The starting design is a nanobody (VHH) modelled against an SCP2 sterol-binding domain-containing protein from an unclassified member of the Caldilineaceae. All structures and effects described here come from prediction, and none has been confirmed by experiment.

Target sequence: MKSTTVHPVVLRLQATFQRLQEETKAMQAFGASGLVVRVRLEGHDQEILVDGRLQEVFWDPRPGRADLELHLPADLLHRILMEEASFRKSFMNGDIRSQGNVFRAMPFADLLQAARSIYQDLDARAP

Starting nanobody: EVQLVESGGGLVQAGESLRLSCAASGSTSNIFFMGWYRQPPGKQREGVAAIFFNGRPIYAESVKGRFAISKANAKNTVYLQMNSLRPEDTAVYYCKVDKDKRDYWGQGTQVTVSS

The predicted pose of the binder on its target:
């Protein structure tokens, strides 16, 4: 079944990254890596492209090659952001499928770590 | 604190093989992964191969099918079997251990592949 609605995790991440860019330097710090990371959510037509060179996040599918491509369930991404699962352990166990420059995943892991408190705060109050 | 000793580097001709080893000593509990990075002349350090605590290996695309990483758990030692070596594999190879979210690095061992 093909989903046409934006997954709740994606909507929450949109708000999270807006605040992250306004209130912190985490996206700028990620930008120092020069990485472009594409995240695909299993079972959904949704992609997230985190472009470190532009210091922007794109929420619609975009052409072009990412340095690192990650595939994972949306529920797992949610659980990682809620600190109910570990990015590192999920990567180790193969629960996150990866292609490209798999050795450079840590700047993205650091970005997600920086986003956790904002993501969790938004759960307490939906805008 | 972890100390790492690499060995097995050297000068070889293209098409030949080398086997690198990295022995970890000191406080070796809670190692998340052990692996190999390399720094080619004039370039940034790049990942080559690593093996996670659970035994699952990962490889850079440029070395898949030619290099194999393995681990001797009783010795806290990882090995990198490098087959079908090419001149572009010339680099200083560094062992890395990720323990308690900290990186520990060896001193490096030179691999030179002549054509």
């Amino acid at each position: 079944m093909k989903s046409t609605t934006v997954h709740p995790v994606v909507l929450r991440l949109q708000a999270t990254f807006q605040r992250l860019q306004e209130e912190t330097k985490a996206m700028q710090a990620f930008g120092a890596s020069g990485l472009v990371v594409r995240v695909r959510l299993e079972g959904h037509d949704q992609e997230i492209l985190v472009d470190g060179r532009l210091q922007e996040v794109f929420w619609d599918p975009r052409p072009g090659r990412a340095d690192l491509e990650l595939h994972l369930p949306a529920d797992l991404l949610h659980r990682i952001l809620m600190e109910e699962a570990s990015f590192r352990k999920s990567f180790m166990n193969g629960d996150i499928r990866s292609q490209g420059n798999v050795f450079r995943a840590m700047p993205f892991a650091d970005l997600l770590q920086a986003a956790r408190s904002i993501y969790q705060d938004l759960d307490a109050r939906a805008p | 604190e972890v100390q790492l000793v690499e060995s097995g580097g050297g000068l070889v001709q293209a098409g030949e093989s080398l086997r690198l080893s990295c022995a970890a000593s000191g406080s070796t509990s809670n190692i998340f992964f052990m692996g190999w990075y390399r720094q080619p002349p004039g370039k940034q350090r790049e990942g080559v191969a690593a093996i996670f605590f659970n035994g699952r290996p990962i490889y850079a695309e440029s070395v898949k099918g030619r290099f194999a990483i393995s681990k001797a758990n009783a010795k806290n030692t990882v090995y990198l079997q490098m087959n079908s070596l090419r001149p572009e594999d010339t680099a200083v190879y560094y062992c890395k251990v990720d323990k308690d979210k900290r990186d520990y690095w060896g001193q490096g061992t030179q691999v030179t592949v002549s054509s």

Residues are numbered sequentially along each chain, with no antibody numbering scheme. The nanobody sits on a patch made of the target's helical residues R88, F91, M92 and N93 and its loop residue F103. CDR2 supplies much of the contact. The binder's F52 lies against the target's F91 and M92, while its F53 and N54 also touch M92. N54 forms a hydrogen bond with the target's N93, and the binder's R56 forms one with the backbone of F91.

From CDR1, F32 rests on the target's R88 and M92. From CDR3, D98 makes a salt bridge with R88, and K101 lies against the same arginine. The target's F103 is met by A50 and I58 of CDR2 and by the framework residue Y37. Each round mutates the binder and compares the result with the reference, meaning the best design so far.

Round 1 combines F52→Y, R56→H and I58→L in CDR2, and predicted affinity falls sharply. The variant has no reliable placement on the target, so we can only reason from the old contacts. Tyrosine adds a polar hydroxyl to the ring that lay on the target's F91 and M92. Histidine is shorter than arginine and may not reach the backbone of F91, and leucine presents a differently branched shape to F103. Any of these could contribute, and this round cannot separate them. The starting design remains the reference.

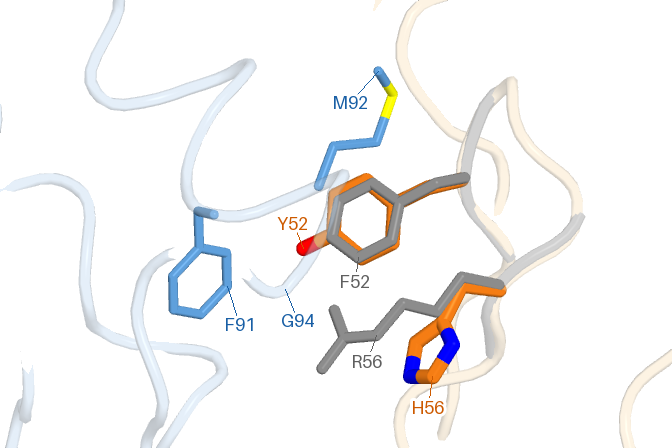
R56→H and F52→Y laid onto the reference pose near the target's F91, M92 and G94, with old side chains in gray, new ones in orange and target residues in blue. Throughout, dashed lines are the polar contacts of just the one model drawn; the discussion ignores those that don't recur across predictions.

Round 2 makes the single CDR2 mutation F53→S, and predicted affinity rises. The phenylalanine rested on the target's M92, whereas the serine only grazes it. Losing a hydrophobic contact is usually a cost, so the contacts alone do not explain the gain. One possibility is that M92, already surrounded by the binder's F32, F52 and N54, is better accommodated with one less bulky ring nearby. S53 is carried forward in the new reference.

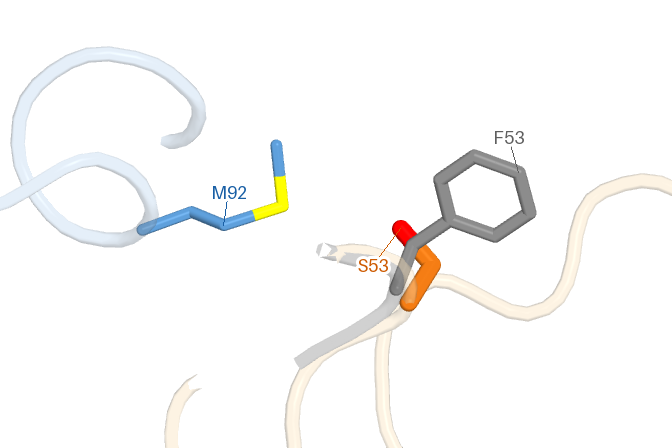
F53→S beside the target's M92.

In round 3, K101→R in CDR3 leaves predicted affinity about the same. Like the lysine, the arginine lies against the target's R88, and its positive charge now sits close to that of R88. Elsewhere, the binder's R56 picks up a contact with the target's G94. Repulsion and extra packing may offset one another, or both may simply be minor. The reference keeps K101.

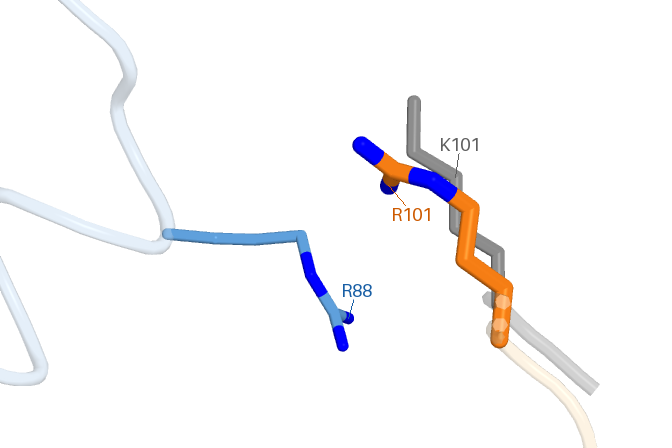
K101→R next to the target's R88.

Round 4 tries F52→K, which brings a large fall in predicted affinity. No dependable pose emerges for this variant. In the reference, F52 lays a flat, nonpolar ring against the target's F91 and M92, a good match for an aromatic side chain and a methionine. Lysine is narrow and flexible, and its charged tip is costly to shield from water. The likely lesson is that this spot needs a broad hydrophobic surface, and F52 stays.

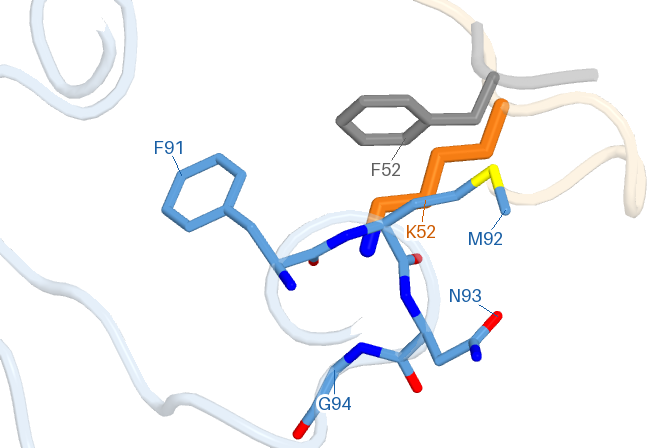
F52→K laid onto the reference pose, with the target's F91, M92, N93 and G94.

With F32→I in CDR1, round 5 sees predicted affinity drop steeply. The phenylalanine touched both R88 and M92 of the target, while the isoleucine variant cannot be placed with confidence. Isoleucine is also hydrophobic, so being nonpolar is evidently not enough. An aromatic ring offers a flat face to arginine and methionine side chains, and a shorter residue that branches close to the backbone probably cannot span the two. The mutation is dropped.

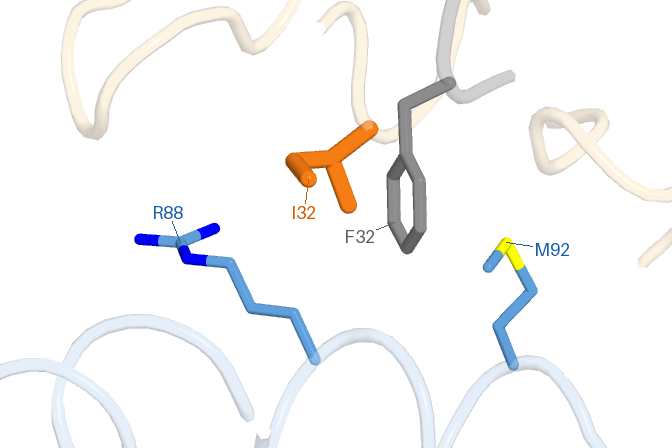
F32→I near the target's R88 and M92.

Round 6 introduces A50→G in CDR2, and predicted affinity goes up. The alanine's methyl group sat against the target's F103, and the glycine hardly makes contact with it. At the same time, the binder's F33 in CDR1 gains a contact with F103. Removing the methyl may give the target's ring room to settle against its other neighbours, though the extra backbone freedom of glycine could also play a part. The reference now carries G50 along with S53.

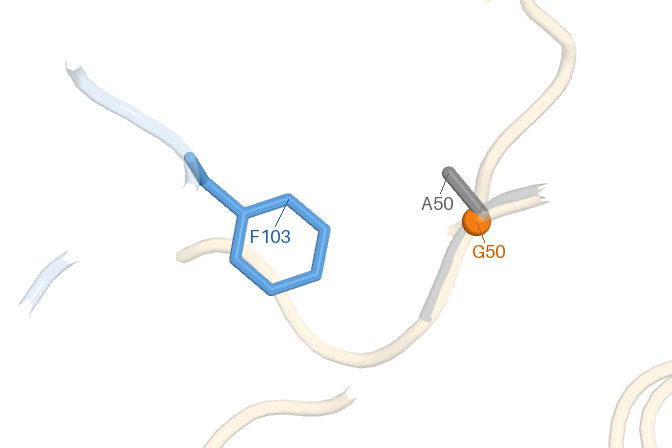
A50→G beside the target's F103.

Round 7 tests F32→R, and predicted affinity falls a long way. The complex is too uncertain to show what the arginine touches. The ring it replaces lay on the target's R88 and M92, so the mutation presumably puts a positive charge beside another while taking nonpolar cover away from the methionine. Arginine has the length that isoleucine lacks, but length does not appear to substitute for an aromatic face. The reference is unchanged.

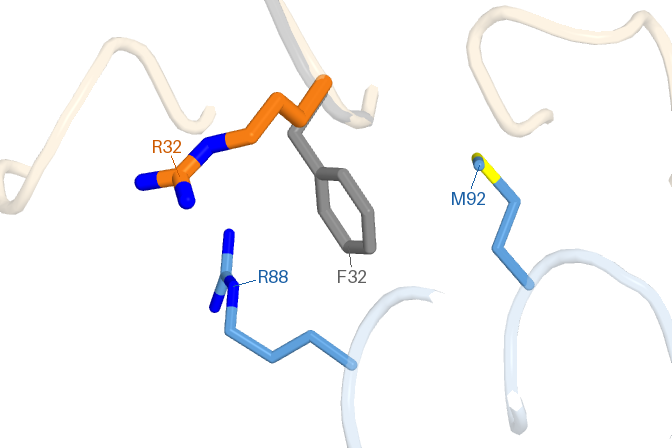
F32→R laid onto the reference pose by the target's R88 and M92.

Round 8 changes three neighbours in CDR1, F32→Y, F33→M and M34→R, and predicted affinity rises. Y32 keeps the packing against the target's R88 and M92 and adds a hydrogen bond to the backbone of R88. M33 gives up the contact that F33 had with the target's F103, and position 34 has no persistent contact with the target as either methionine or arginine.

The new hydrogen bond is an attractive explanation, because tyrosine preserves the ring while adding a polar group that finds a partner. However, the mutations arrive together, and those at 33 and 34 could act by reshaping the loop, so the gain belongs to the set. All three enter the reference.

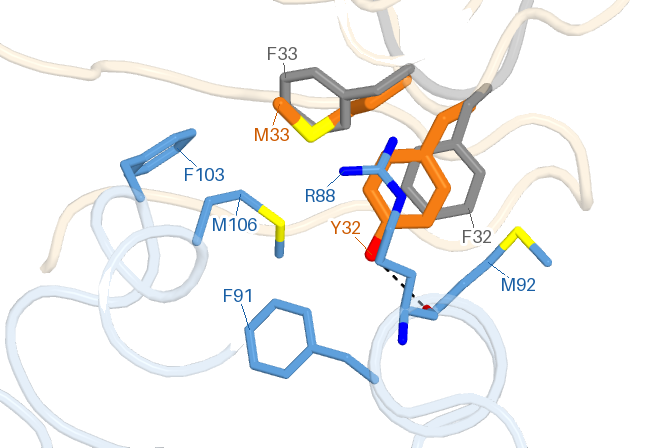
F32→Y and F33→M with the target's R88, F91, M92, F103 and M106.

Round 9 brings together Y32→F, F52→S and R56→Y, and the result is a large fall in predicted affinity. The variant yields no trustworthy pose. Going back to phenylalanine at 32 removes the hydrogen bond to the backbone of the target's R88, and serine at 52 removes the ring that covered F91 and M92. The binder's R56, which in this reference hydrogen-bonds to the backbones of both F91 and M92 and touches G94, becomes a stiffer residue with only one side-chain donor. Since earlier references accommodate F32, the CDR2 mutations are the likelier causes, but none is isolated here. None is kept.

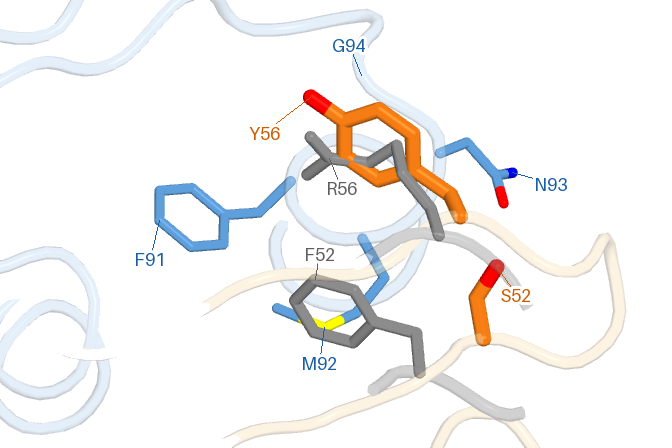
R56→Y and F52→S among the target's F91, M92, N93 and G94.

Y32→K is the only mutation in round 10, and predicted affinity falls heavily. The tyrosine both packed against the target's R88 and M92 and hydrogen-bonded to the R88 backbone, whereas the lysine variant has no convincing placement. Lysine can donate a hydrogen bond, but it has no ring and carries the same charge as R88. Taken with the isoleucine and arginine results, this suggests that the aromatic ring is the main requirement at position 32. Y32 is retained.

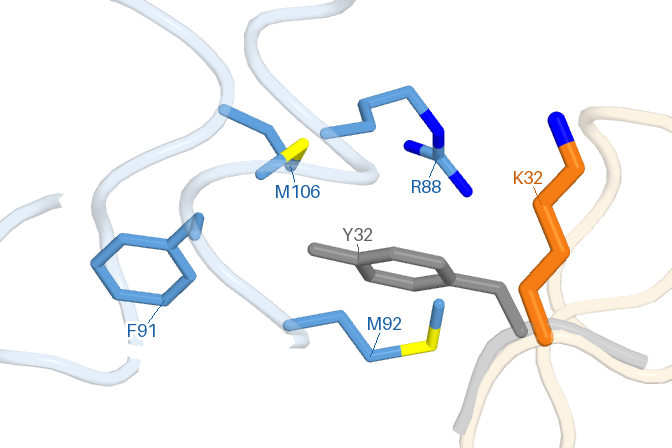
Y32→K laid onto the reference pose, with the target's R88, F91, M92 and M106.

Round 11 takes F52→Y on its own, and predicted affinity drops sharply. The ring that lay on the target's F91 and M92 gains just a hydroxyl, yet a reliable pose is lost. There may be no room for that group, or it may be buried without a hydrogen-bonding partner. This mutation could therefore have been enough to cause the fall in round 1, which leaves the effects of H56 and L58 unknown. Notice that the same substitution is accommodated at position 32, where the tyrosine has a backbone partner. The reference keeps F52.

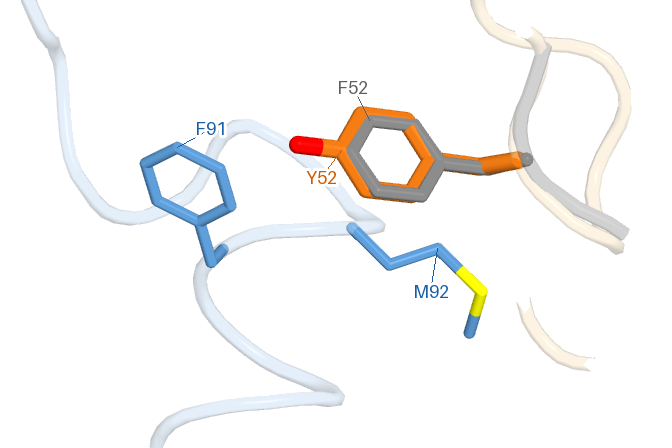
F52→Y laid onto the reference pose against the target's F91 and M92.

Round 12 spans all three CDRs with Y32→L, G50→P and D98→S, and predicted affinity ends far below that of the reference. With no secure pose to inspect, we turn again to what is replaced. Leucine removes the ring and hydrogen bond that position 32 offered the target's R88, and serine removes the negative charge behind D98's salt bridge to the same residue. Proline adds bulk and a rigid backbone near the target's F103, where trimming alanine to glycine had helped. Each is a plausible cost, but their shares are unknown, and the whole set is discarded.

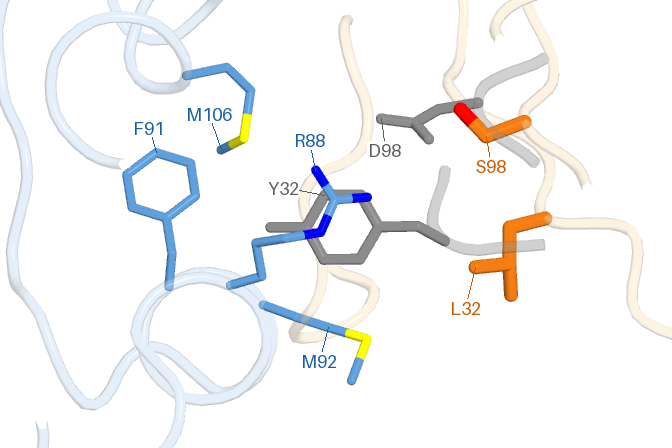
Y32→L and D98→S laid onto the reference pose near the target's R88, F91, M92 and M106.

In round 13 the mutation is K101→S, and predicted affinity holds roughly steady. The lysine lay along the target's R88, while the short serine scarcely reaches it. With lysine, arginine and serine all faring about equally, this contact seems to contribute little overall. A residue can touch the target without doing much to hold the complex together. K101 remains in the reference.

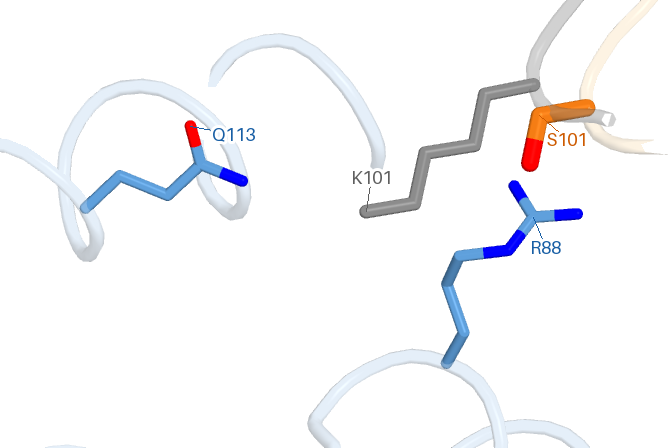
K101→S with the target's R88 and Q113.

Round 14 makes I58→P in CDR2, and a steep fall in predicted affinity follows. The isoleucine provided a hydrophobic surface for the target's F103, and the proline variant cannot be positioned reliably. Proline has less reach, lacks a backbone NH and restricts the shape of the chain. The loss could thus come from poorer packing, from distortion of CDR2, or from both. The reference keeps I58.

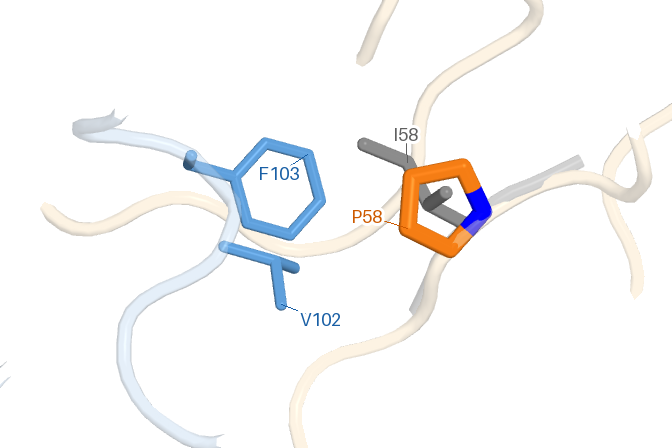
I58→P laid onto the reference pose by the target's V102 and F103.

Round 15 combines F52→N, S53→T and I58→S, and predicted affinity falls by a wide margin. The modelled complex is again too uncertain to read. Asparagine and serine put small polar groups where F52 met the target's F91 and M92 and where I58 met F103. Threonine adds a methyl at a position that only brushed M92. The loss of hydrophobic packing is the more plausible cause, in keeping with the single mutations at 52 and 58, but this round says little about T53 itself. These mutations are not carried forward.

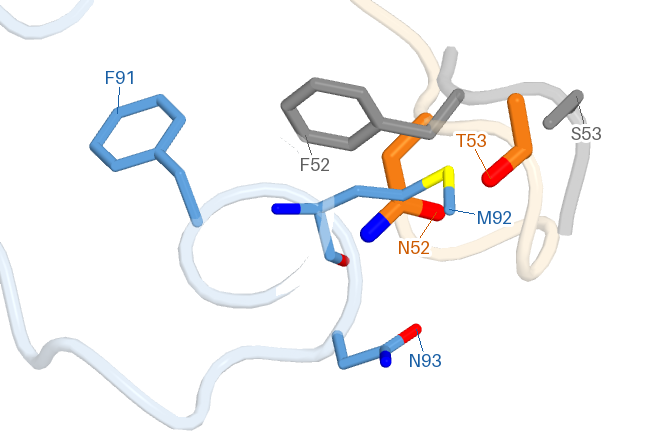
F52→N and S53→T laid onto the reference pose near the target's F91, M92 and N93.

The best design overall is the reference established in round 8, which differs from the start by F32→Y, F33→M, M34→R, A50→G and F53→S. Its predicted affinity is far higher than that of the starting design, although the modelled interface is only moderately confident.

Final nanobody: EVQLVESGGGLVQAGESLRLSCAASGSTSNIYMRGWYRQPPGKQREGVAGIFSNGRPIYAESVKGRFAISKANAKNTVYLQMNSLRPEDTAVYYCKVDKDKRDYWGQGTQVTVSS

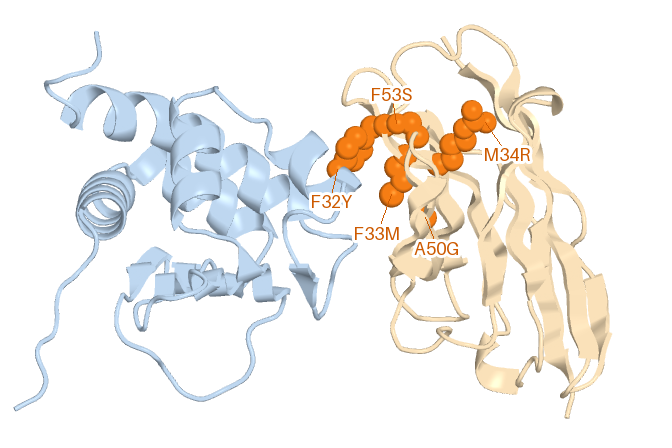
The whole final complex, with the target in pale blue, the binder in pale orange and the side chains that differ from the start as orange spheres.

For this target, the predictions favor two aromatic binder residues on the helical patch. Position 52 does best as phenylalanine against the target's F91 and M92. Position 32 needs a ring against the target's R88 and M92, and in the best design it is a tyrosine that also hydrogen-bonds to the R88 backbone. Beside the target's F103, the predictions favor keeping the hydrophobic I58 and leaving room with glycine at 50. A small serine is likewise preferred to phenylalanine at 53.

The polar contacts of the best design are the binder's N54 with the target's N93, its R56 with the backbones of F91 and M92, and its D98 with R88. They are reasonable to preserve, though none is tested by a single mutation. Position 101 tolerates both long basic residues and serine. What the predictions disfavor is a basic or branched aliphatic side chain at 32, proline at 58, and a charged or polar group at 52, even one as small as the hydroxyl of tyrosine.